The target, a putative tRNA (adenine(37)-N6)-methyltransferase from the Terrabacteria group: MSNIKLYPIGRIEVEEGNFQLVLSSKYKDSLKGLEGFSHIQGIWWFDGCDNEIDNNQLITQKPYTEGPERLGTFATRSPARPNPIAITTWEIASIDYAKGIVKVYYIDALNGTPLLDIKPYTPSLDKVGNPTVPDWCKHWPKDLEGNRDFDWEKEFNFERND

The starting design, an 89-residue minibinder: SLREEVIKEIKKLMKKVKRVIKKAEKSSSSPSREERKERFLEKLRDLLKALEEKLEELEKGVSPEEVEIFDRFVIAAFKDQLSEIMMNF

A model of the two together, with the target as the first chain:
């Protein structure tokens, strides 16, 4: 198996309600052409989840209240996984091309978290018109905007530890 | 008033975040999960702090234009942040 190398392209900054992706000066020119895209897919590293125990988490015991008793890690978005990579779709608030900064409206990451990559959201690649999901999550929202009023607190089993 | 309604919405969201924090703190303390649980709690506590700061701004008084921005955009962003934190639990 060949060696795989990942190079952070920058960091995530989360301070006082400000959310931004700060690219290293080496990579800032790669933002060229993002004007006009409303959304990006950010690929980032769950910092602090890169350890032997988390990286060997292959099965989770009933992580969803309506879900199966045992669920494989790849059927979840848990940070405990072989490669703690996160993917988040963000709406772009603004881009400062000279400084290499992409501002967004919210980020689920700690300040200083490594940013690995950015890809534009495009309907042709990222939208599936008629997806299906298992019965236990058919009641989940059908798009990102639906999440705002959905009670996710009730969907996760906090009382069960892995 | 709009300002009072926005304040009410922020307080409602703060109460929800506090409830999630309490649930997470009650969950197990297995060694392997303790670090993940603390990162999850840190995100929630940061969100709660941001909500508290915005509540303080609103209660001290902000321009009508700022109240409109809070109503239309800021509350939605806080809700999106909470949803994303939960979905990556």
């Amino acid at each position: 198996m060949s060696n795989i190398k990942l190079y952070p392209i920058g960091r995530i900054e989360v301070e006082e309600g400000n959310f931004q992706l700060v690219l290293s000066s080496k990579y800032k020119d790669s933002l060229k052409g993002l004007e006009g895209f409303s959304h990006i897919q950010g690929i980032w590293w769950f910092d602090g989840c890169d350890n032997e125990i988390d990286n060997n988490q292959l099965i989770t015991q009933k992580p969803y209240t309506e879900g199966p008793e045992r669920l494989g890690t790849f059927a979840t978005r848990s940070p405990a996984r072989p490669n703690p990579i996160a993917i988040t779709t963000w709406e772009i608030a603004s881009i400062d091309y000279a400084k290499g900064i992409v501002k967004v409206y919210y980020i689920d990451a700690l300040n200083g978290t490594p940013l690995l990559d950015i890809k534009p959201y495009t309907p042709s690649l990222d939208k599936v018109g008629n997806p299906t999901v298992p019965d236990w999550c058919k009641h989940w929202p059908k798009d990102l905007e639906g999440n705002r009023d959905f009670d996710w607190e009730k969907e996760f089993n906090f009382e069960r530890n892995d | 008033s709009l300002r009072e309604e926005v304040i009410k919405e922020i307080k409602k969201l703060m109460k929800k975040v506090k409830r999630v924090i309490k649930k997470a703190e009650k969950s197990s303390s297995s060694p392997s999960r303790e670090e993940r649980k603390e990162r999850f709690l840190e995100k929630l506590r940061d969100l709660l702090k941001a909500l508290e700061e915005k509540l303080e701004e609103l209660e001290k008084g902000v321009s009508p234009e700022e109240v409109e921005i809070f109503d239309r955009f800021v509350i939605a962003a806080f809700k999106d942040q909470l949803s994303e934190i939960m979905m990556n639990f």

The site combined acidic target residues (D54, D108, E153, D162) with aromatic ones (Y106, W152, F156, F158). The binder's first helix lay against target E153 and F158, its second offered basic side chains to D54, D108 and D162, and its third ran across the aromatics. Every structure and binding verdict here came from computation, with nothing measured.

The first candidate swapped binder R to V at position 33 and E to S at position 35, and predicted binding was essentially unchanged. Valine lost the salt bridge to target D162 but still touched that residue, along with R160, while position 35 had only grazed target G48. The bridge looked dispensable, and the starting design stayed.

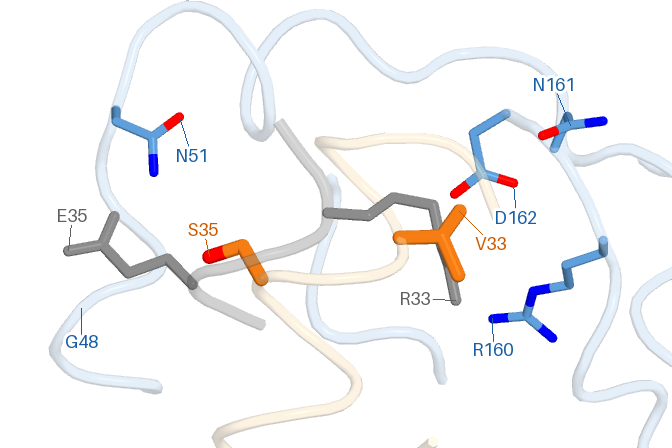
R to V at 33 and E to S at 35, with old side chains gray, new ones orange, and target residues including G48, R160 and D162 blue. Dashes in these pictures mark polar contacts in a single prediction; the text goes by what most predictions agree on, which may be fewer bonds.

Carrying E to Y at position 42, K to E at 43 and K to L at 79, the binder was predicted to bind worse. Originally, binder E42 touched target L110, and the lysines paired with target D108 and D149, respectively. No reliable structure emerged, but removing those positive charges and putting an acid beside D108 plausibly hurt.

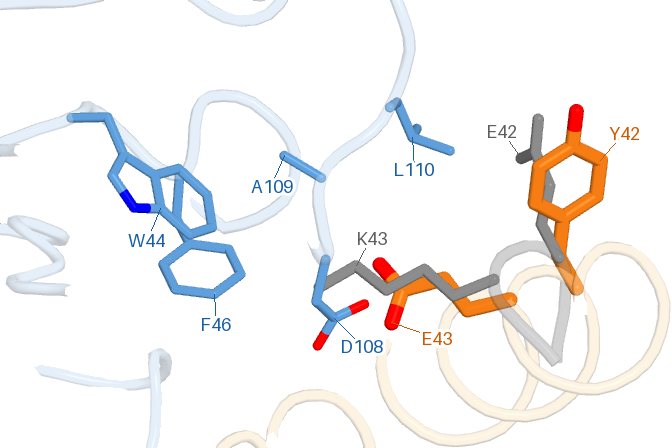
K to E at 43 and E to Y at 42, near target D108, A109 and L110.

In a word, the prediction for R to K at position 19, R to A at 36 and Q to R at 81 was worse. The original residues contacted target E153, D54 and F19, respectively, and the new arrangement was uncertain. I suspected position 36, since alanine could not replace arginine's bridges to target D54 and D162.

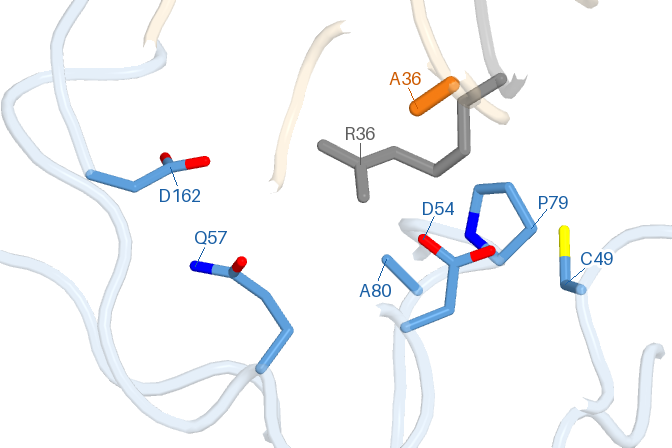
R to A at 36, near target C49, D54, A80 and D162.

Introducing S to E at position 27, K to N at 43, A to D at 76 and F to L at 89 brought a decline in predicted binding. The complex could not be placed reliably. Possible costs included the charge facing target D108 and the aromatic ring resting against target F156 and F158.

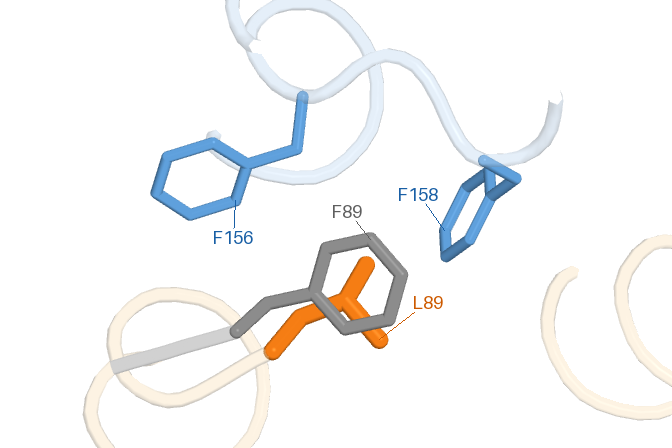
F to L at 89, near target F156 and F158.

Per the model, M to I at position 14 with A to I at 24 probably enhanced recognition. Position 14 made no lasting target contact, while position 24 touched target F158 before and after. A larger hydrophobic side chain may have covered that ring better, though neither swap was tried alone. Both were carried forward.

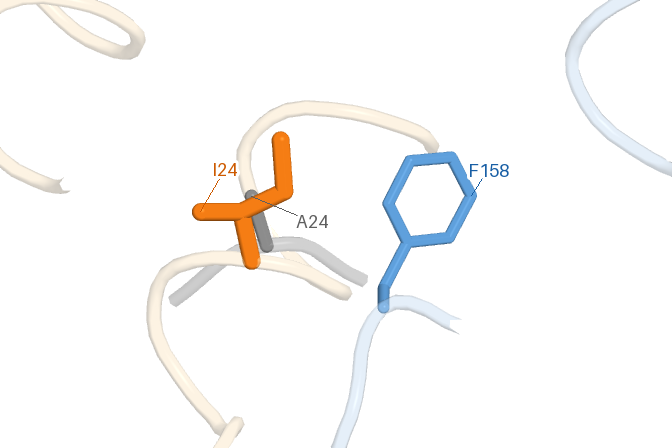
A to I at 24, near target F158.

The next candidate combined S to R at position 32, K to R at 49, F to H at 73 and N to Q at 88, which helped predicted binding. Binder Q88 kept asparagine's contacts with target F46 and D108 and added a hydrogen bond to the D108 backbone, perhaps through its longer reach. Binder R32 stayed against target I53, the histidine brushed target Y105, and position 49 remained off the interface. All four joined the best design so far, with the credit unresolved.

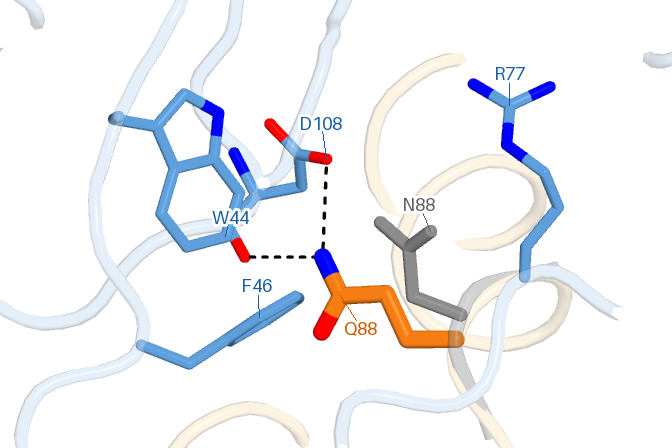
N to Q at 88, near target F46 and D108.

With S to K at position 28, E to N at 35 and S to V at 83, modelled binding was impaired. Positions 28 and 35 were peripheral, while position 83 traded target N147 for W152. Binder R36 also lost its bridge to target D54, so the damage may have been indirect.

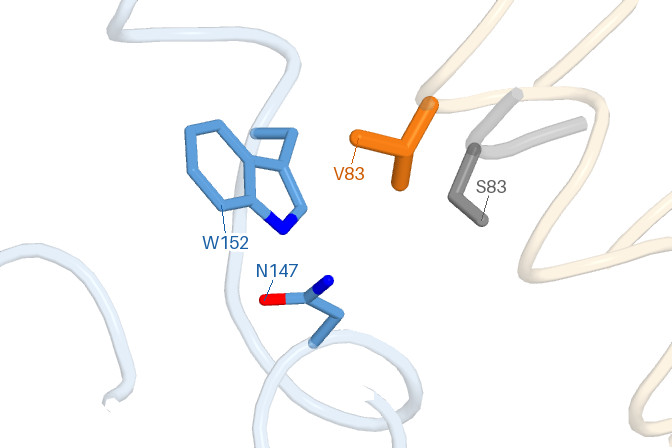
S to V at 83, near target N147 and W152.

A binder carrying E to N at position 35, R to Q at 39, K to F at 43 and A to M at 77 was predicted to bind far worse than the best design so far. No trustworthy structure resulted. Binder R39 had lain against target G48 and L110, and binder A77 against target Y105. The lysine had donated a hydrogen bond to the backbone of target D108, which a phenylalanine side chain could not do. Every candidate replacing that lysine had now fared worse, though always alongside other swaps.

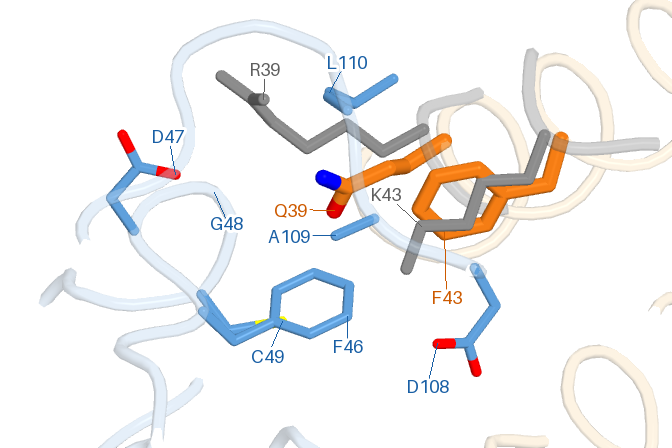
K to F at 43 and R to Q at 39, near target G48, D108 and L110.

For P to G at position 31, D to Q at 80 and E to N at 84, the one-word prediction was better. Binder E84 had sat close to target D108, acid against acid, and asparagine kept that contact without the charge, plausibly relieving repulsion. Binder Q80 stayed on target Y106 and exchanged a salt bridge with target R148 for a hydrogen bond. Position 31 made no lasting contact, but neighbouring binder R32 gained contacts with target G48, N51 and D54. All three swaps were kept.

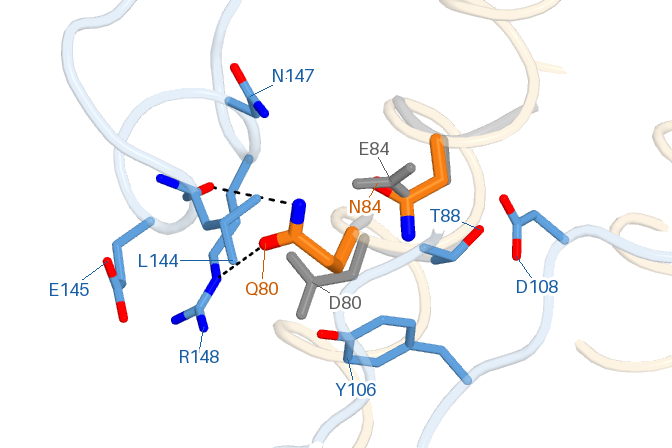
D to Q at 80 and E to N at 84, near target Y106, D108 and R148.

Putting in R to E at position 32, R to E at 72 and S to V at 83 gave no real shift in predicted binding. Binder E32 faced target D54 with a like charge where a bridge had been, whereas binder E72 gained a bridge to target R148. The valine lost serine's hydrogen bond to target N147 but reached W152. Gains and losses may have cancelled, and nothing was kept.

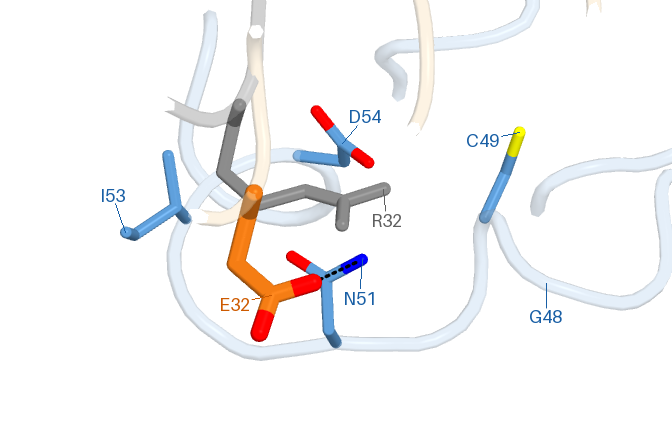
R to E at 32, near target N51, I53 and D54.

According to the model, R to Q at position 39, K to Y at 54 and M to F at 87 probably left recognition intact. Binder Q39 gave up a bridge to target D47 for a backbone hydrogen bond with target G48, and position 54 stayed clear of the target. Phenylalanine extended beyond target W152 to R77, W140 and F156, yet the extra contact brought no net gain, and the swaps were dropped.

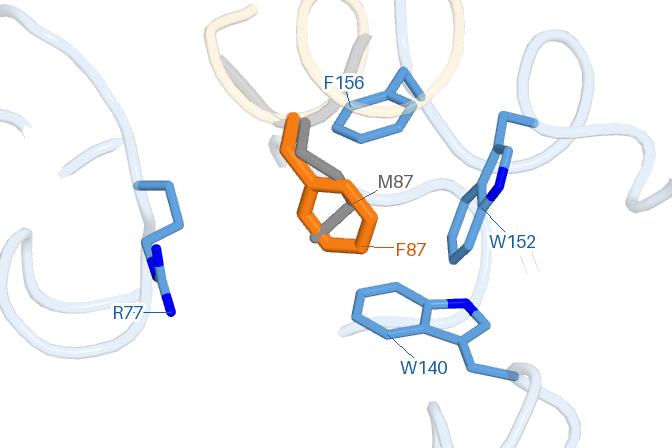
M to F at 87, near target R77, W140, W152 and F156.

Binding was computed for R to Y at position 33 with V to T at 74, which neither helped nor hurt. Tyrosine still touched target R160, shedding both the like-charge pairing there and the bridge to target D162, possibly an even trade. Position 74 had no steady contact either way, and neither swap was retained.

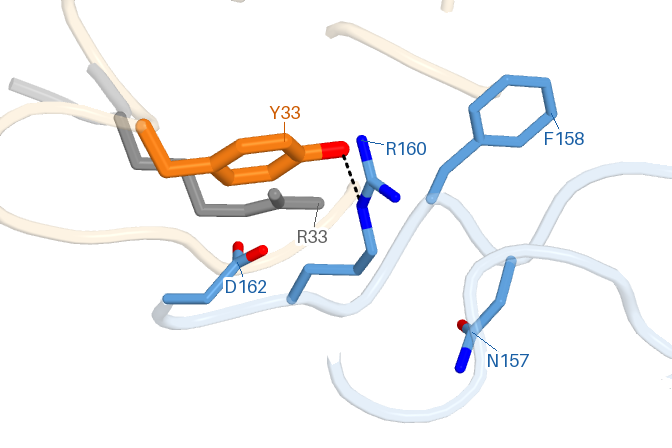
R to Y at 33, near target R160 and D162.

The candidate with K to N at position 23, S to H at 27 and R to L at 36 had impaired predicted binding. Binder N23 kept target F158 and gained a hydrogen bond to E153, while position 27 moved from target F158 to E159. Leucine still touched target D54 but could bridge neither it nor D162. As with alanine earlier, losing arginine's charge seemed a likely cost.

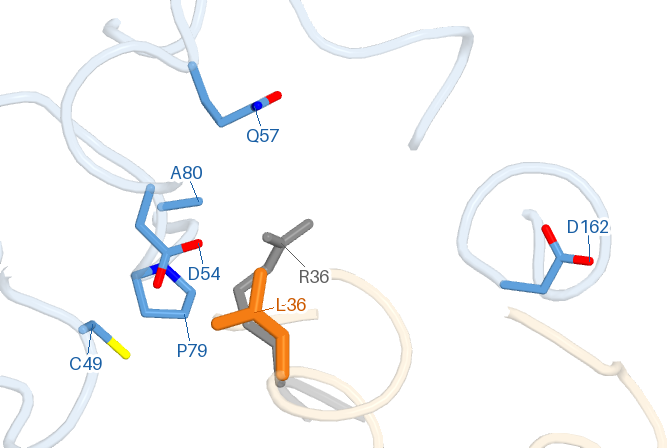
R to L at 36, near target C49, D54 and D162.

Carrying S to K at position 28 and A to P at 76, the binder was expected to bind like the best design so far, which stayed in place. Position 28 lost only a glancing contact with target E159, and proline rested against target R148 as alanine had.

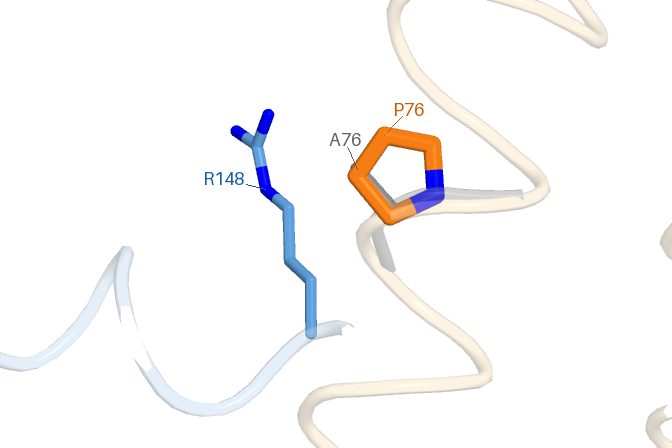
A to P at 76, near target R148.

Taken together, R to Y at position 33, A to P at 76 and M to F at 87 were, in a word, neutral in the prediction. Tyrosine replaced the bridge to target D162 with a hydrogen bond, proline lost touch with target R148, and phenylalanine again reached more residues around target W152. Pooling swaps from neutral candidates brought no advantage, and none was adopted.

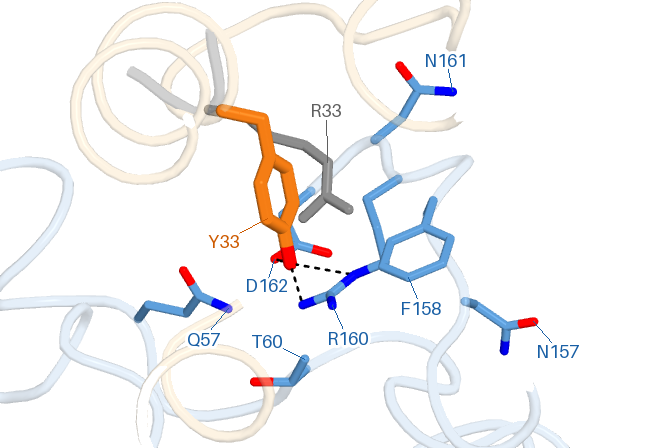
R to Y at 33, near target F158, R160 and D162.

The best design overall came from the ninth candidate: SLREEVIKEIKKLIKKVKRVIKKIEKSSSSGRREERKERFLEKLRDLLRALEEKLEELEKGVSPEEVEIFDRHVIAAFKQQLSNIMMQF

It carried I14, I24, G31, R32, R49, H73, Q80, N84 and Q88. Its predicted binding was far better than the starting design's, with moderate confidence in the modelled interface.

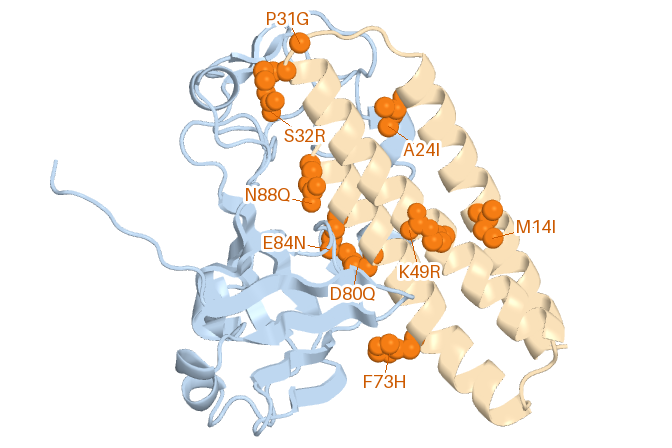
The final complex, with the target pale blue, the binder pale orange and side chains that differ from the start as orange spheres.

Overall, the predictions favored basic side chains on the binder's second helix, especially R36 facing target D54 and D162, and K43 facing target D108. On the third helix they favored neutral amides: N84 and Q88 beside target D108, and Q80 against target Y106 and R148. They also favored a design with hydrophobic cover for target W152, F156 and F158, supplied by binder I24, M86, M87 and F89. Binder positions 33 and 87 tolerated the alternatives tried, without net gain. Since swaps always came in groups, these preferences remained inferences, but the main things to avoid appeared to be replacing binder R36 or K43 and placing an acid beside target D108.